Mutating a minibinder against a Nesterenkonia peroxiredoxin

The target was a thioredoxin-dependent peroxiredoxin from Nesterenkonia, with this sequence: MVGQPAGAPQDLVLGGTAVDAASCGPAPGDEVPDFALRNQYGETVQLEHLSGTPSVLMFYPFAFSRVCSAELTEIREGWSEISALGVRFCAISSDSVYTLRAYAEELGEVHFDLLSDFWPHGAVAKAFGAFDSQKGCPRRVTFVLNDQLHLHRRIAADFTQSRDLAEVLTAVREIHQL

The starting design was a 67-residue minibinder: QPREISEDEFFRRARESRLAPNYRPESLPPYGENSVIRYLEDRDGNIYMSIGDEDTDEMRYYLAEER

A model of the two together, with the target as the first chain:
Amino acid sequence: MVGQPAGAPQDLVLGGTAVDAASCGPAPGDEVPDFALRNQYGETVQLEHLSGTPSVLMFYPFAFSRVCSAELTEIREGWSEISALGVRFCAISSDSVYTLRAYAEELGEVHFDLLSDFWPHGAVAKAFGAFDSQKGCPRRVTFVLNDQLHLHRRIAADFTQSRDLAEVLTAVREIHQL
Amino acid sequence: QPREISEDEFFRRARESRLAPNYRPESLPPYGENSVIRYLEDRDGNIYMSIGDEDTDEMRYYLAEER
Repeated sequence: MVGQPAGAPQDLVLGGTAVDAASCGPAPGDEVPDFALRNQYGETVQLEHLSGTPSVLMFYPFAFSRVCSAELTEIREGWSEISALGVRFCAISSDSVYTLRAYAEELGEVHFDLLSDFWPHGAVAKAFGAFDSQKGCPRRVTFVLNDQLHLHRRIAADFTQSRDLAEVLTAVREIHQL
Repeated sequence: QPREISEDEFFRRARESRLAPNYRPESLPPYGENSVIRYLEDRDGNIYMSIGDEDTDEMRYYLAEER
């Protein structure tokens, strides 16, 4: 039996180390991991599409959760203030596109993307160090990126507590002051 | 009777599945009082179930019906 790993992208082997390293997630100042995920409408959102403005990537455990729904409703209700800062907002879970479409209908008129990290399961969350393997879902962690897609700030909450929107907005304003 | 399956098996098998909003199992496994339950159906008619516990953020995955 051949012992070579199967499924690795062979045209991306650079110096023999690129496919060997497990990502623990970005540190402040790092370029963040690439992704291409479908939103609640089935449209593909790629990381590179976010370039040119600050972005907020909010990972959350699962759709229809009471805590997650309260957080996303707060974003929706504050959207005029948030959008006036010139920021893109994406919320990311491992729910299917079909589940996220139903969720968007329940949340009401959202002006931001609900991204599906369904398959390969949690792959984007894992690359960001935002997946809890014991719980089987993304952690409650938010990444604020600058306009060049480098991590500016990571904001986390305990597993049953909401994140502080004011802290996220402060991080965005810091980027604009640079 | 839903059978608990691994996370890997659930997502691998259910990856092209759609919501199954009218599915009703005869019984449910034990779950926390504050839980979110979802059903997905694949093209073969298999039904997958996930239970998210809102008090712990833990997910459990099941094969609810196999065709």

All structures and binding changes described here were computed, and none was measured in the lab.

The first design carried E58Q, which seemed to leave predicted affinity lower than at the start. E58, on the binder's third strand, had rested against target K135. Glutamine is similar in size but uncharged, so it may have given up an attraction to that lysine. The mutant could not be placed reliably on the target, and the starting design remained the incumbent, the best so far.

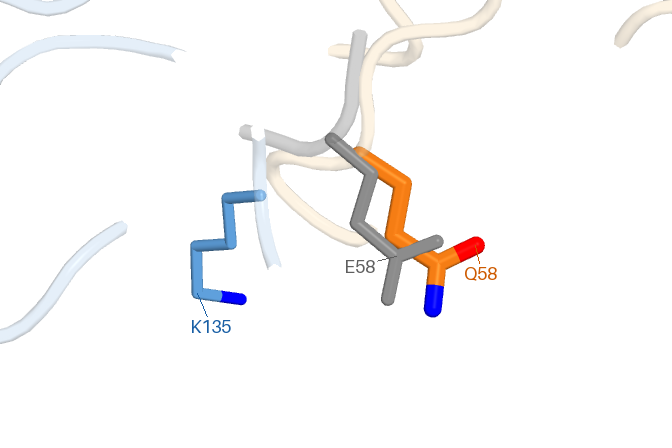
E58Q overlaid on the earlier pose beside target K135, with the old side chain gray, the new one orange and target residues blue. The close-ups each come from a single predicted structure, whose polar contacts are dashed; the text goes by what most predictions agree on, which may be fewer bonds.

Applied to the incumbent, R15I and E54Y together strongly disfavored predicted binding. R15, in the binder's first helix, had lain against target F118 and W119. E54, in a loop, had touched target F62, S65 and R66, forming both a salt bridge and a backbone hydrogen bond with R66. Tyrosine cannot supply that charge, but with two mutations and no dependable pose, the blame could not be divided. Both were dropped.

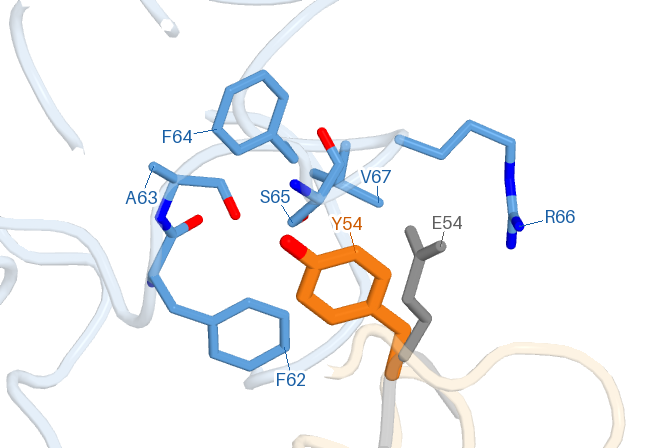
E54Y overlaid on the earlier pose near target F62, S65 and R66.

The thing to know about R15I alone is that it weakened the modelled interaction. Arginine can lay its long, flat-tipped side chain along aromatic rings such as target F118 and W119, and the shorter, branched isoleucine probably could not, although its pose was uncertain. The loss was smaller than for the pair, suggesting that E54Y had done harm of its own. R15 stayed.

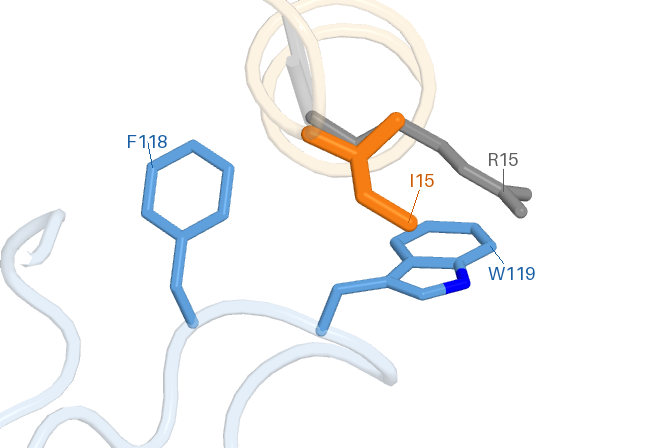
R15I overlaid on the earlier pose beside target F118 and W119.

Carrying A14V, the binder formed a predicted interaction much weaker than the incumbent's. A14, in the first helix, had only grazed target F118. Valine is bulkier and less suited to a helix, so it may have crowded the ring or strained the binder. No trustworthy pose emerged, and alanine was retained.

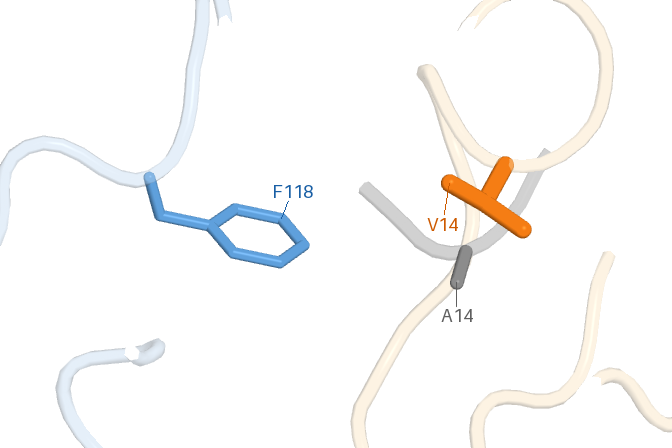
A14V beside target F118.

Here E54M kept predicted binding about steady, but the binder sat differently. In place of glutamate's contacts around target R66, methionine packed against target V97 and Y98, and its backbone hydrogen-bonded to Y98. The tie therefore compared different arrangements and did not show that the salt bridge was dispensable in the original one. The incumbent stood.

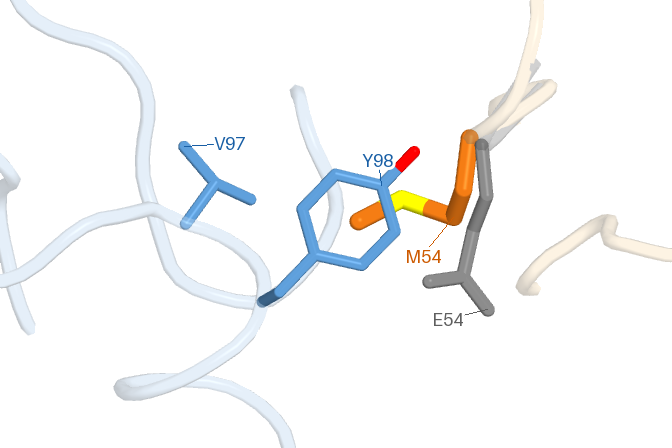
E54M near target V97 and Y98, with the old binder overlaid on the new pose.

Carrying D57N, the modelled complex appeared less stable than the incumbent's. D57, on the third strand, had packed against target P61 and F159 and formed a salt bridge with target R140. Asparagine keeps the shape and removes the charge, which points to the salt bridge as the likely loss. The mutant's placement was unreliable, and it was discarded.

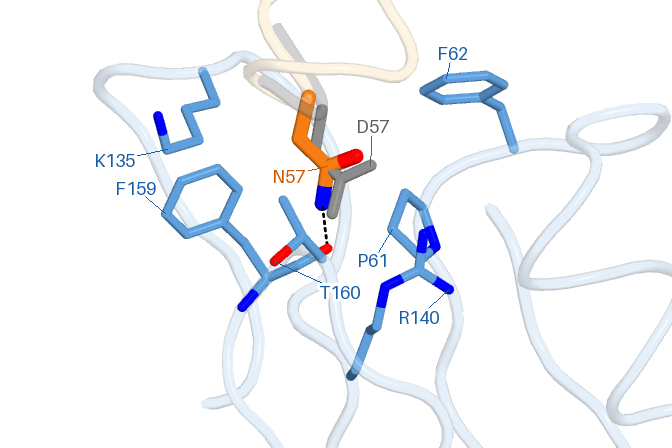
D57N among target P61, R140, F159 and T160.

It would seem that E58K left predicted affinity lower. It put a positive charge where glutamate had touched target K135, and the model found no convincing pose. Glutamine and lysine had both fallen short, so the simplest inference was that this position benefits from a negative charge. E58 stayed.

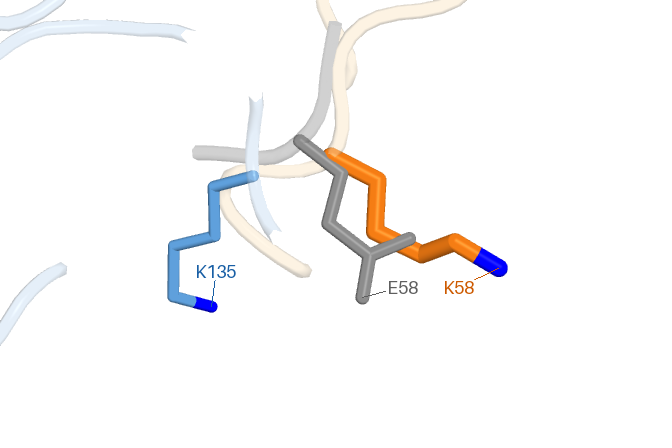
E58K overlaid on the earlier pose beside target K135.

Applied to the incumbent, E7D favored predicted binding. Like glutamate, aspartate at this first-helix position packed against target H121 and hydrogen-bonded to it, while binder D57 gained a contact with target T160. The shorter side chain may have let the binder settle a little differently, though the unchanged local contacts explained little. This design became the incumbent.

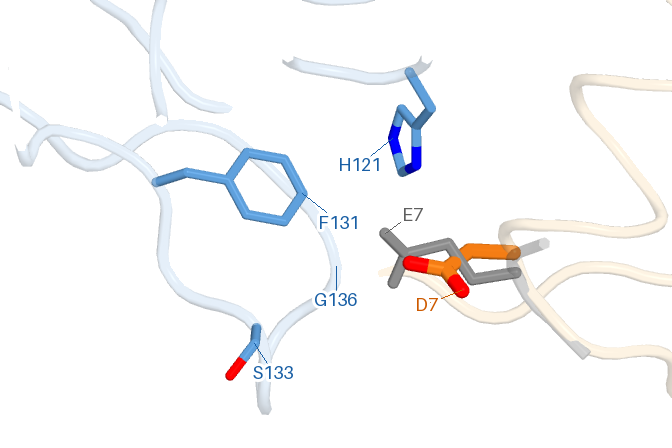
E7D with target H121, F131, S133 and G136.

The thing to know about F11Y is that it greatly weakened the modelled interaction. F11, in the first helix, had nestled among target S94, F118, W119 and H121. With tyrosine the binder shifted, and the residue instead touched target H49 and hydrogen-bonded to the backbone of target T44. The original site may have lacked room for a hydroxyl at the ring's tip. The mutation was rejected.

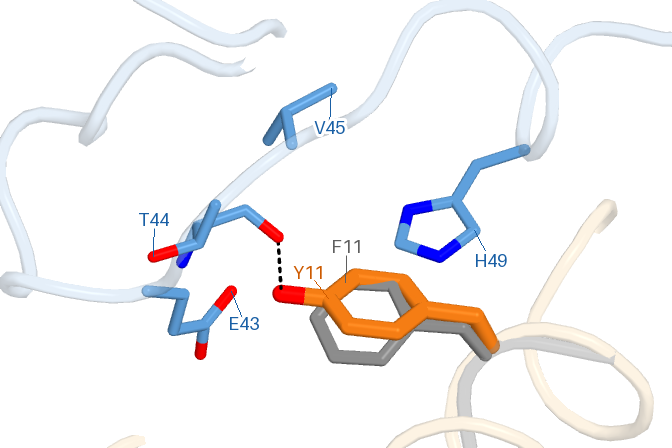
F11Y near target T44 and H49, with the old binder overlaid on the new pose.

Carrying A14S, the binder formed a predicted interaction far weaker than the incumbent's, with no clear pose. Serine is barely larger than alanine, so crowding of target F118 could hardly explain both this result and A14V. Both replacements favor helices less than alanine does, and a small, nonpolar helix former may be what this position needs. A14 stayed.

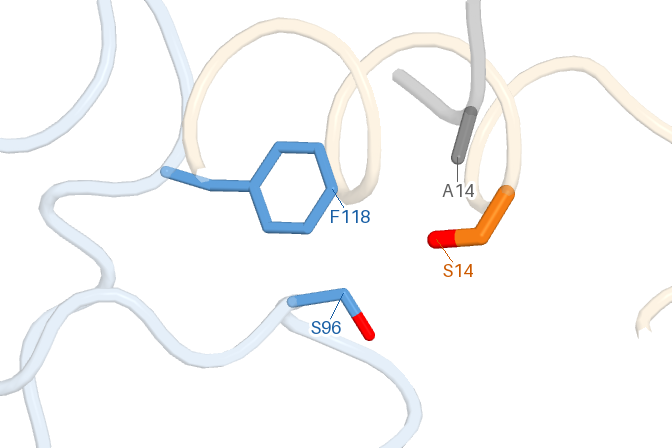
A14S overlaid on the earlier pose near target S96 and F118.

Here L40S sharply lowered predicted binding. L40, on the binder's first strand, had packed against target F118. Serine made no lasting contact with the target, and the binder adopted another pose. Leucine probably supplied a hydrophobic surface for the ring that a small polar residue could not, so it was kept.

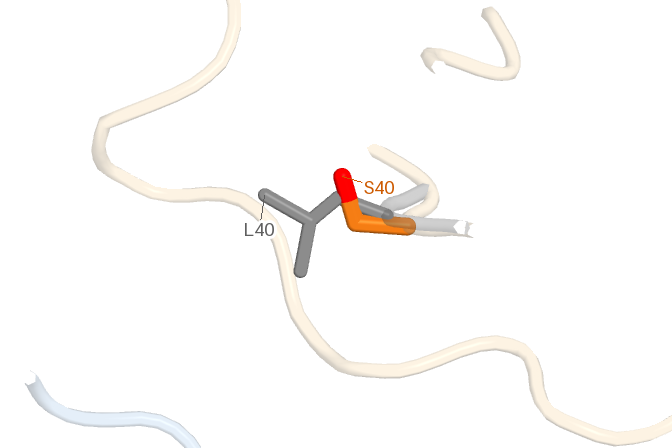
L40S with the old binder overlaid on the new pose and no target residue close enough to draw.

Carrying P21K and R38V, the modelled complex appeared more stable than the incumbent's. Binder loop position 21 made no persistent target contact with either residue. On the first strand, R38 had leaned on target F64, whereas V38 packed against target T99, and binder L19 lost its contact with target Y98. Valine suits both strands and close nonpolar packing, but neither mutation was tested alone, so the gain belonged to the pair. Both entered the new incumbent.

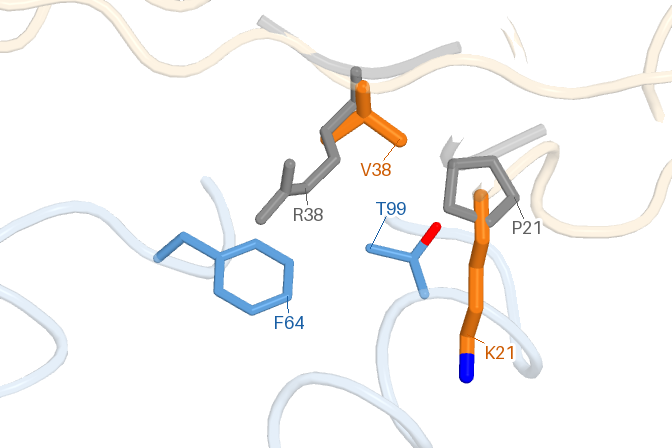
R38V and P21K, with target F64 and T99.

It would seem that Y31H left predicted affinity about where it was. Neither tyrosine nor histidine at this loop position stayed in contact with the target, which fitted the lack of effect. The mutation was not carried forward.

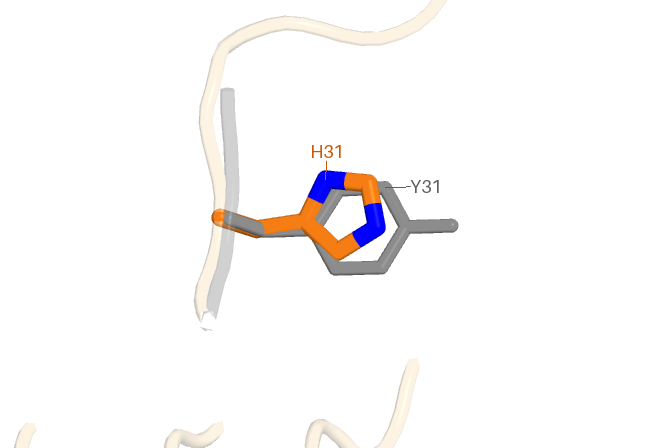
Y31H, with no target residue close enough to draw.

Applied to the incumbent, F11S strongly favored predicted binding. Serine lost phenylalanine's contact with target S94 but still touched F118, W119 and H121, and it added hydrogen bonds to H121 and the backbone of F118. Binder A14 now packed against target F118, and binder Y61 packed against and hydrogen-bonded to target H121. A small side chain apparently let the helix draw closer. Tyrosine had offered a hydroxyl too, but presumably held it too far out, on too bulky a ring. This design became the incumbent.

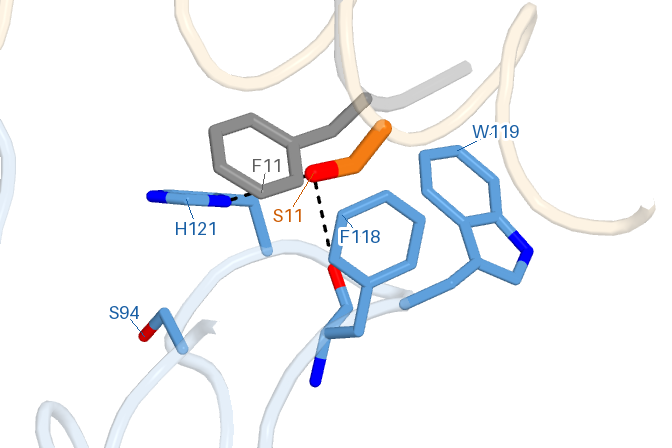
F11S among target S94, F118, W119 and H121.

The thing to know about R12G with S17G is that the pair left the modelled interaction roughly unchanged. R12, in the first helix, had packed against target W119, which glycine only brushed. Loop position 17 skimmed target Y98 before and after, and binder A14 lost its packing against target F118. Those contacts may have been minor, though the mutations could have offset each other. Neither was adopted.

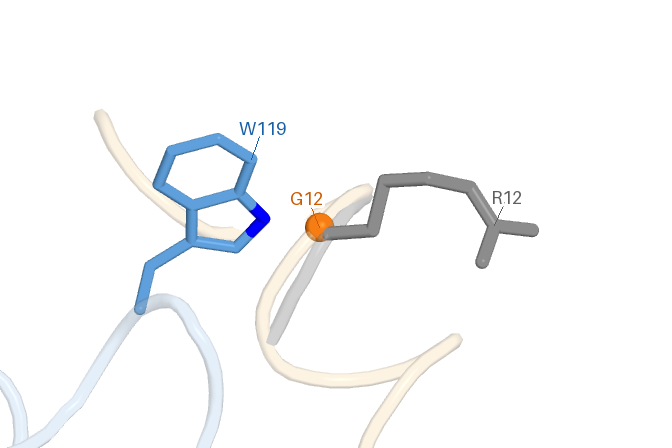
R12G beside target W119.

Carrying E54F, the binder formed a predicted interaction much weaker than the incumbent's and had no well-defined pose. Phenylalanine could reproduce neither glutamate's salt bridge with target R66 nor its hydrogen bond to that residue's backbone. The earlier tyrosine result was consistent with an aromatic ring being unwelcome here, while methionine had broken even only in another pose. E54 stayed.

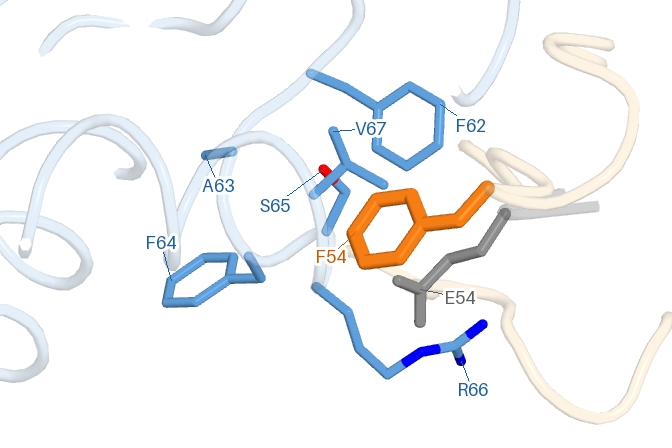
E54F overlaid on the earlier pose near target F62, S65 and R66.

Here V38A lowered predicted binding. In the incumbent, V38 had by then come to touch both target F64 and T99. Alanine held on to neither, and binder R15 also lost its contact with target F118. Valine's branches probably filled a space that alanine left open, so V38 was retained.

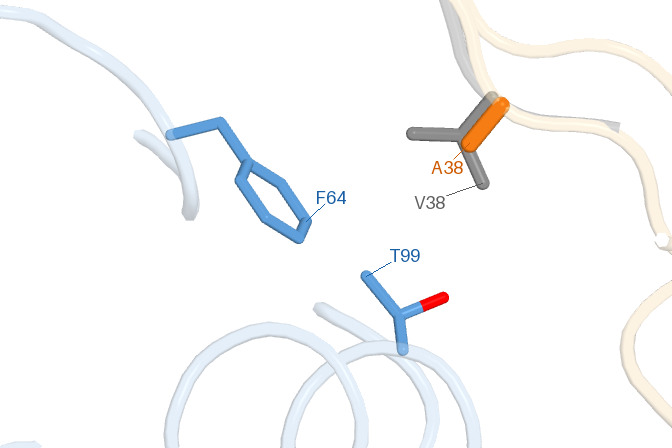
V38A near target F64 and T99.

The best design overall carried E7D, F11S, P21K and R38V. It had a confidently modelled interface and was predicted to bind far better than the starting design: QPREISDDEFSRRARESRLAKNYRPESLPPYGENSVIVYLEDRDGNIYMSIGDEDTDEMRYYLAEER

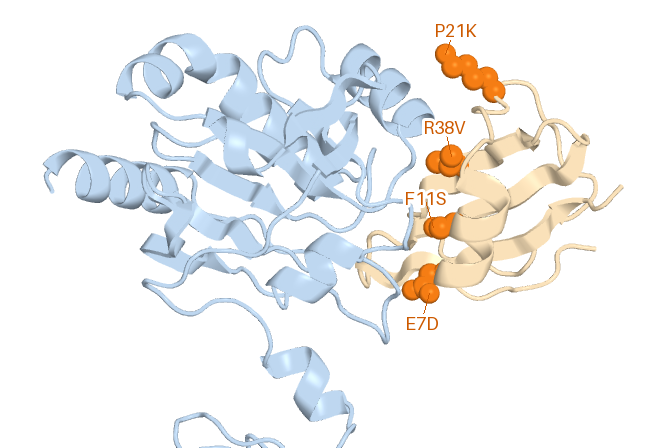
The whole final complex, with the target pale blue, the binder pale orange and side chains that differ from the start as orange spheres.

The predictions favored a binder that fitted closely around target F118, W119 and H121. That meant a short acid at binder position 7, a small hydrogen-bonding serine at 11, alanine at 14, a long arginine at 15 and a hydrophobic leucine at 40. Valine at 38 suited the space between target F64 and T99. Acidic residues were favored at binder positions 54, 57 and 58, near target R66, R140 and K135, although E58 made no direct contact in the final model. Binder V36, T56, M59 and Y61 also lined the interface, with T56 and M59 hydrogen-bonding to target K135 through their backbones, but none was mutated.

The predictions argued against aromatic rings at binder positions 11 and 54, removing the charge at 57 or 58, valine or serine at 14, isoleucine at 15, and shrinking V38 or L40. Changes at 12 and 17 together, and at 31, made little predicted difference.